# Side-chain recognition between a minibinder and flavodoxin

The target was flavodoxin from *Brachyspira*.

Target sequence: MKYSIVYTSKSGNTEKLALAIKEAMEGKGECLQCVKTDVADYNKISDSELVFVGAGSYKGKCDEAAGKFMETLKNKKVFLFMTVGYGNNQEYYNKMLNPSKEFIDSSNNLIGSYACQGQWIEGQKKNLENALEKSITEEEKKIVQNKLANYENAIGHPNVEDLNKLKEIIKSII

Starting binder sequence: RSLEEMKELLKDLEELLKAVREPDGPMTEEQIELFEKIRDRLKEAIEEKENEGSLSEESEKIVQSAELLFNVVKDEYYDQD

All structures and binding changes described here were computed predictions, not laboratory measurements.

## The binder's loops and first helix

With leucine in place of the binder's Tyr77, predicted binding was weaker than for the starting design. The tyrosine, in the C-terminal tail, had made a backbone hydrogen bond to target Ser57. The variant could not be placed reliably on the target, so its contacts offered no explanation. The starting sequence remained the working design.

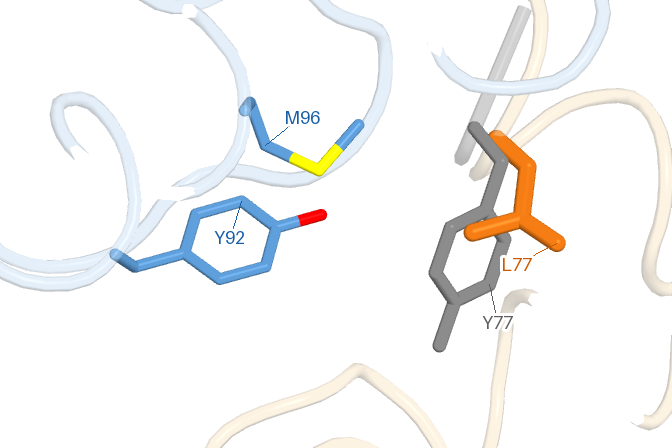
Leucine (orange) in place of binder Tyr77 (gray), with target Tyr92 and Met96 in blue. Each close-up shows one of several predicted models, with close polar atoms joined by dashes; the text follows the consensus of the predictions, so the two can differ.

Methionine in place of Pro26, together with leucine in place of Gln80, decreased the binder's predicted affinity. Pro26, in the loop after the first helix, had rested against target Tyr86, while Gln80 in the tail had grazed target Lys10 and Ser57. Again no dependable bound arrangement emerged, and neither change could be blamed alone. Both were dropped.

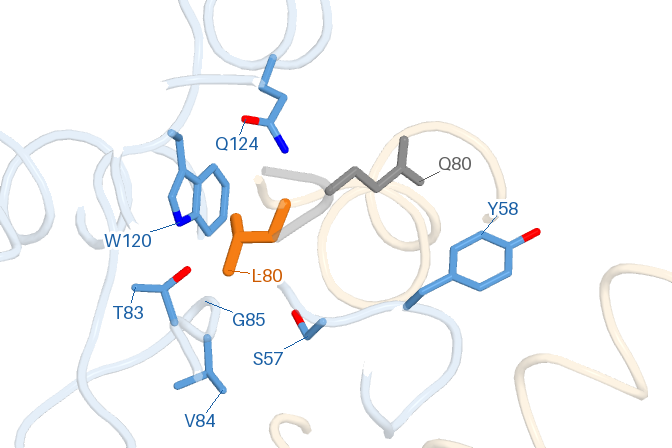
Leucine in place of binder Gln80, with target Ser57, Thr83, Val84 and Gly85.

The variant with isoleucine in place of Ala19 had higher predicted affinity than the working design. From the first helix, alanine had scarcely reached target Gly60. Isoleucine packed against target Lys59 and Gly60 and made a backbone hydrogen bond to target Lys95, suggesting that the larger hydrophobic side chain filled space alanine had left open. The change was carried forward.

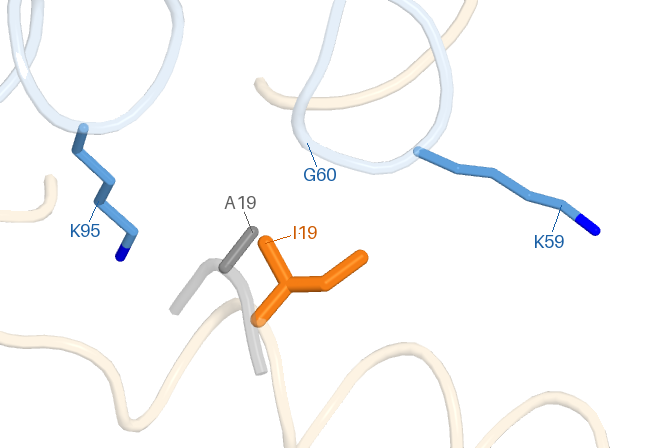
Isoleucine in place of binder Ala19, with target Lys59, Gly60 and Lys95.

Glutamate in place of the neighbouring Val20 seemed to diminish modelled affinity. Valine had brushed target Lys95, but glutamate found no lasting partner despite its complementary charge. Binder Asp24 paired with that lysine instead, and binder Leu34 lost its packing against target Glu139 and Ile143, perhaps reflecting a shift in how the helices sat. Valine was kept.

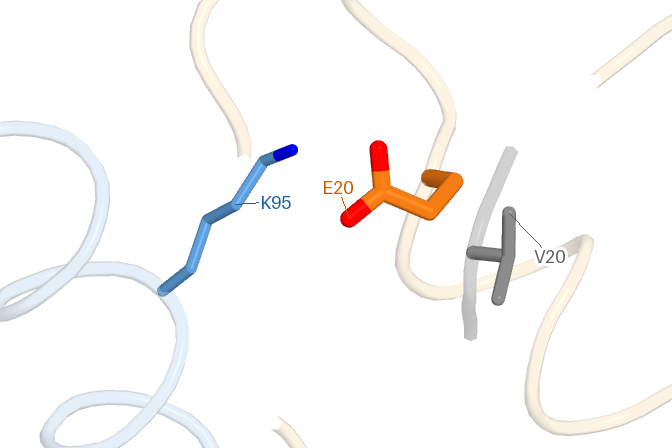
Glutamate in place of binder Val20, with target Lys95.

## The tail and the end of the third helix

Given asparagine in place of Gln80, affinity was expected to increase. The shorter amide kept the main-chain hydrogen bond with target Ser57 but gave up packing against target Val84 and Gly85, while binder Pro23 gained a backbone hydrogen bond to target Lys95. These contacts did not clearly explain the improvement. Asn80 joined the working design.

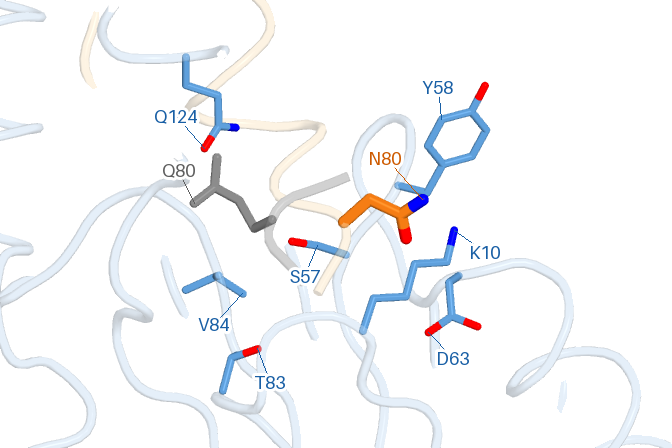
Asparagine in place of binder Gln80, with target Lys10, Ser57, Thr83 and Val84.

With asparagine in place of Asp79, predicted binding was about the same as for the working design. Aspartate had shared a main-chain hydrogen bond with target Ser57, whereas its neutral counterpart only skimmed target Ser57, Tyr58 and Gln124. Neither that bond nor the charge appeared essential at this tail position. Asp79 stayed.

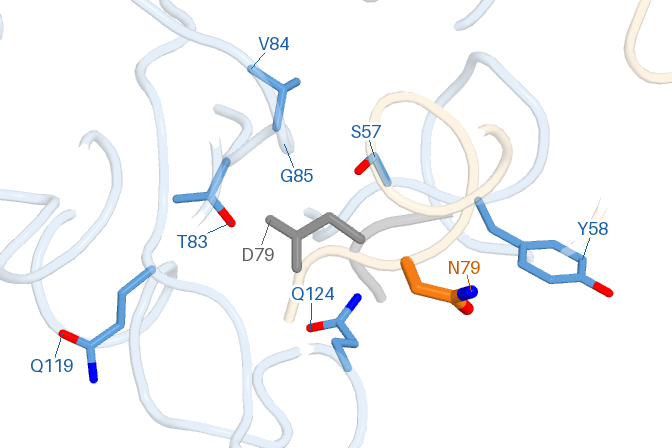
Asparagine in place of binder Asp79, with target Ser57, Tyr58 and Gln124.

Within the binder's third helix, serine in place of Lys74 decreased computed affinity. Lysine had made only glancing contact with target Asn127, and serine made none that persisted. So small a loss hardly explained the result, although serine's lower tendency to form helices may have contributed. Lysine was retained.

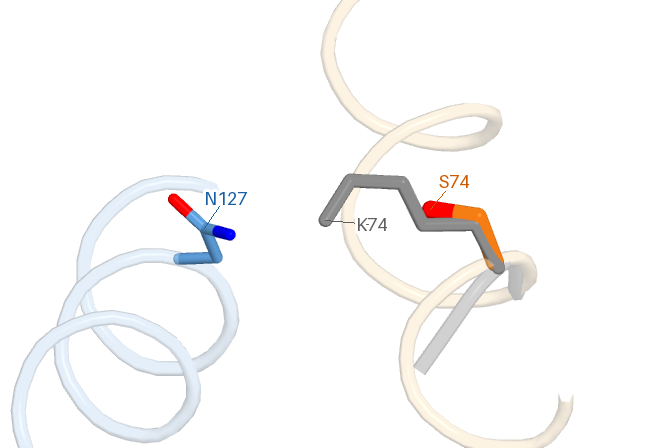
Serine in place of binder Lys74, with target Asn127.

## Around target Lys95, Ser57 and Lys59

The variant with proline in place of Asp24 and glutamate in place of Met27 had higher predicted affinity than the working design. Both lay in the loop after the first helix. Asp24 had held its negative charge near target Glu91, whereas proline packed against target Glu91 and Tyr92 and made a backbone hydrogen bond to target Lys95. Glu27 formed a salt bridge with target Lys147, which methionine had hardly reached. Relief of repulsion, the new ion pair or both could have helped, and the changes were adopted together.

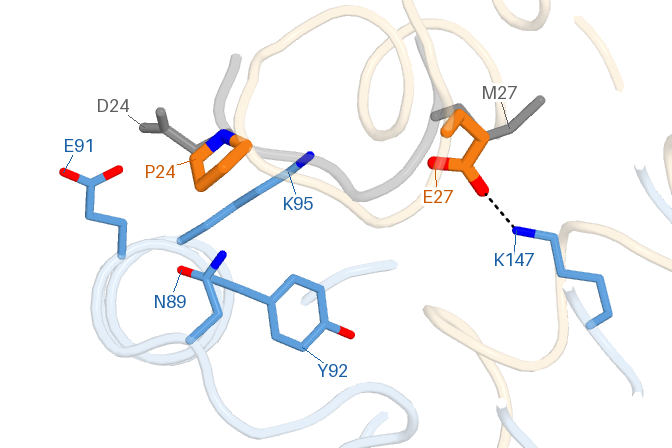
Proline and glutamate in place of binder Asp24 and Met27, with target Glu91, Tyr92, Lys95 and Lys147.

Glutamine in place of Asn80 seemed to leave modelled affinity intact. In the working design, this tail asparagine now hydrogen-bonded to target Asn13, Thr83 and the backbone of Gly118. Glutamine lost those bonds but kept the main-chain bond with target Ser57 and lay against target Tyr58. Binder Asp79 also gained a main-chain bond with that serine, which may have compensated. Asn80 remained.

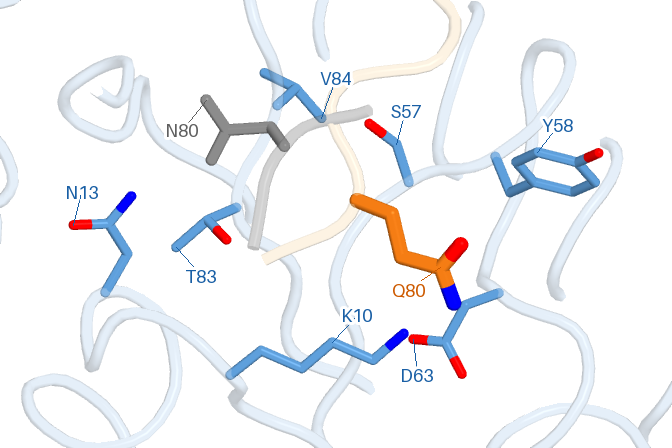
Glutamine in place of binder Asn80, with target Asn13, Ser57, Tyr58 and Thr83.

Given tryptophan in place of Glu15 and threonine in place of Tyr77, affinity was expected to fall sharply. On the first helix, tryptophan still touched target Lys59 but could not replace glutamate's salt bridge to it. In the tail, threonine lost the tyrosine's packing against target Tyr92 and its main-chain bonds with target Lys59 and Gly60. Either loss could have been costly, and neither change was kept.

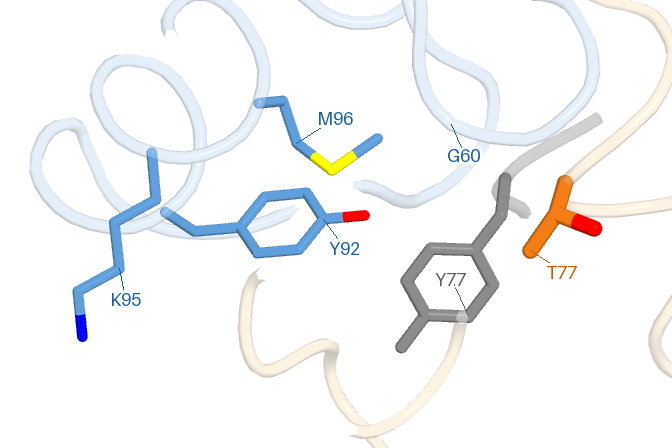
Threonine in place of binder Tyr77, with target Gly60, Tyr92, Lys95 and Met96.

With glutamate in place of Pro24 and leucine in place of Tyr78, predicted binding was far weaker than for the working design. Glutamate returned a negative charge to the loop beside target Glu91 and lacked proline's contacts with target Tyr92 and Lys95. Leucine preserved the tail's packing against target Lys59 and added a main-chain bond, but binder Asn80 lost its hold on target Thr83. Repulsion and a displaced tail were both plausible causes. The pair was discarded.

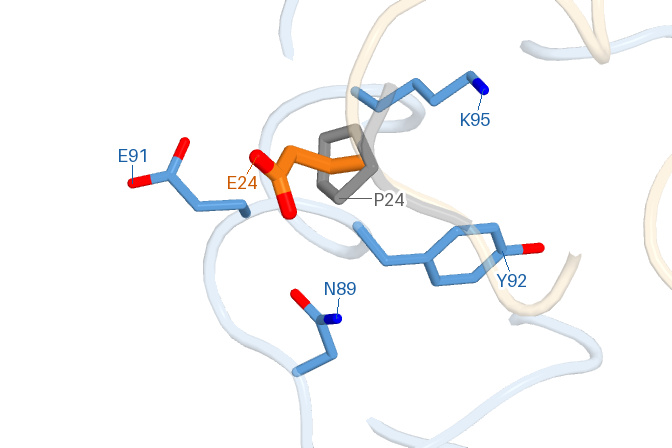
Glutamate in place of binder Pro24, with target Glu91, Tyr92 and Lys95.

Within the first helix, glycine in place of Ile19 greatly decreased computed affinity. The position's contacts with target Lys59, Gly60 and Lys95 disappeared, and binder Tyr77 no longer rested against target Tyr92. Together with the alanine comparison, this suggested a need for hydrophobic bulk, though glycine may also have loosened the helix. Isoleucine stayed.

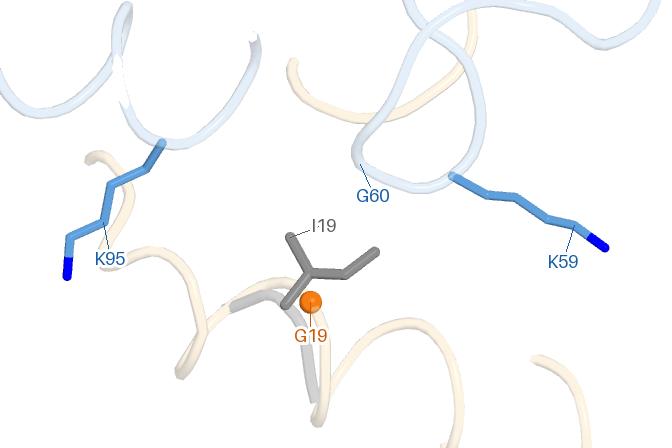
Glycine in place of binder Ile19, with target Lys59, Gly60 and Lys95.

## The target helix from Glu139 to Lys147

The variant with arginine in place of Leu69 and isoleucine in place of Asn80 had lower predicted affinity than the working design. On the third helix, arginine exchanged leucine's packing against target Ile143 for a salt bridge with target Glu139. In the tail, isoleucine nestled against target Thr83, Val84, Gly85 and Trp120 but could not supply the amide's hydrogen bonds. Either exchange might have been unfavorable, and both were set aside.

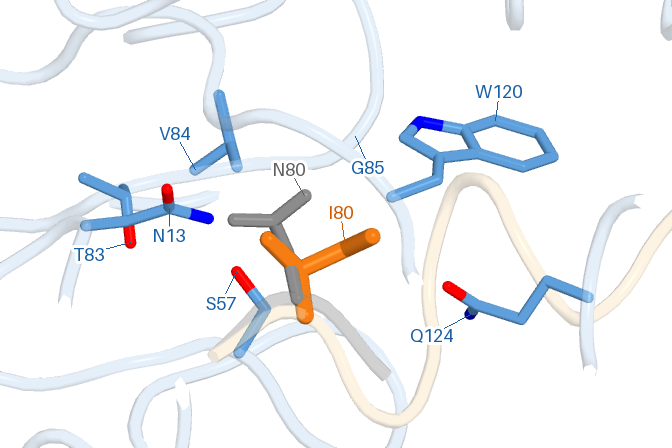
Isoleucine in place of binder Asn80, with target Asn13, Thr83, Val84, Gly85 and Trp120.

Methionine in place of Glu27, combined with tyrosine in place of Leu34, seemed to enhance modelled affinity. On the second helix, leucine had only brushed target Glu139 and Ile143. Tyrosine packed against target Glu139 and Glu140 and hydrogen-bonded to target Thr137 and Glu140, its hydroxyl-bearing ring plausibly suiting this polar patch. In the loop, methionine replaced the salt bridge to target Lys147 with packing. The contributions were not separated, and both changes entered the working design.

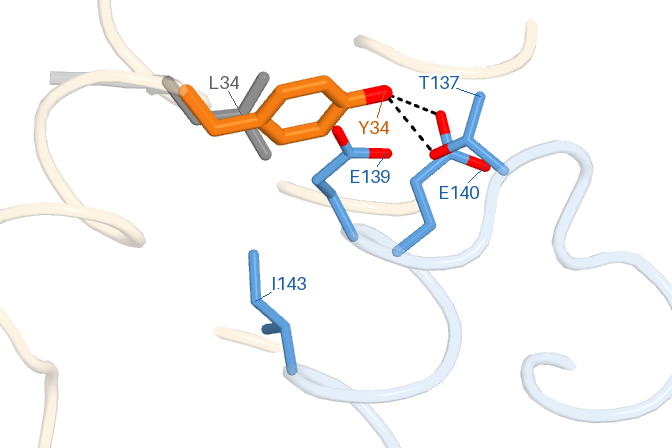
Tyrosine in place of binder Leu34, with target Thr137, Glu139, Glu140 and Ile143.

Given threonine in place of Phe35 on the second helix, affinity was expected to increase. Phenylalanine had had no consistent target contact, and threonine only grazed target Ile143. Binder Glu76 gained a main-chain bond with target Gly85, while the third helix lost packing against target Lys134, Ile136 and Ile143. The contacts left the gain unexplained, though the smaller residue may have let the helices settle differently. Thr35 was kept.

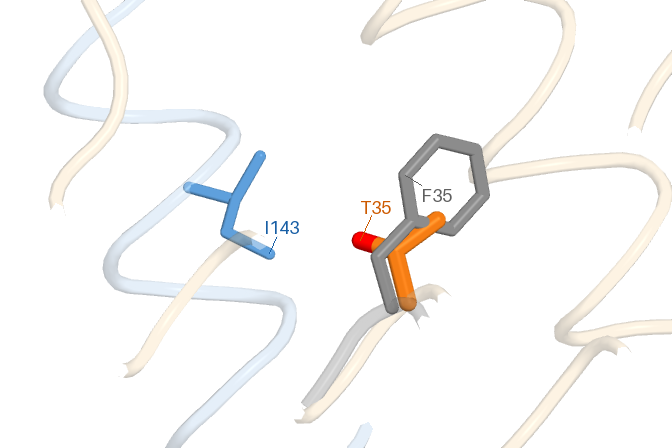
Threonine in place of binder Phe35, with target Ile143.

## The whole interface

The best design overall differed from the start by Ile19, Pro24, Tyr34, Thr35 and Asn80. Its predicted binding was far stronger, and its interface was modelled with confidence.

Final binder sequence: RSLEEMKELLKDLEELLKIVREPPGPMTEEQIEYTEKIRDRLKEAIEEKENEGSLSEESEKIVQSAELLFNVVKDEYYDND

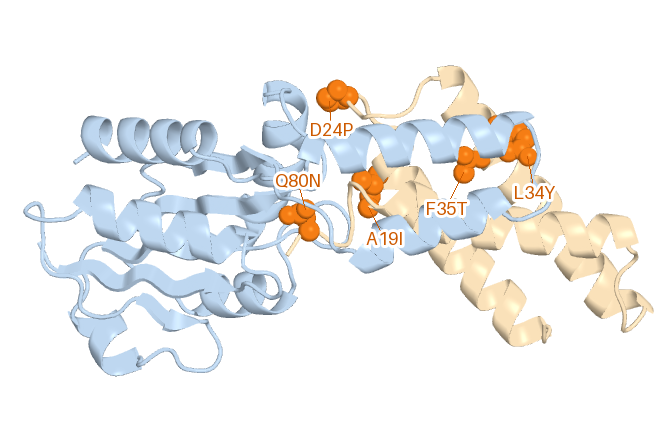
The final complex, with the target in pale blue, the binder in pale orange and side chains that differ from the start as orange spheres.

The predictions favored hydrophobic bulk at binder position 19, against target Lys59 and Gly60, and tyrosine at 77, beside target Tyr92. At 80 they favored an amide, with asparagine ahead of glutamine in one setting and level in another. Binder Pro24 near target Glu91, Tyr34 near target Glu140 and Glu15 opposite target Lys59 were supported only by paired changes. Binder Val20, Thr35 and Lys74 were preferred despite little direct contact.

Several binder residues held the modelled interface without being varied. Asp81 hydrogen-bonded along the target stretch from Ser9 to Thr14, Glu76 paired with target Lys147, Asp75 bonded to target Gln124, and Leu68 and Val72 supplied nonpolar packing.

The predictions argued against very small residues at binder position 19, leucine at 77 and glutamate at 20. Less certainly, they disfavored an acid at 24 and a purely hydrophobic side chain at 80.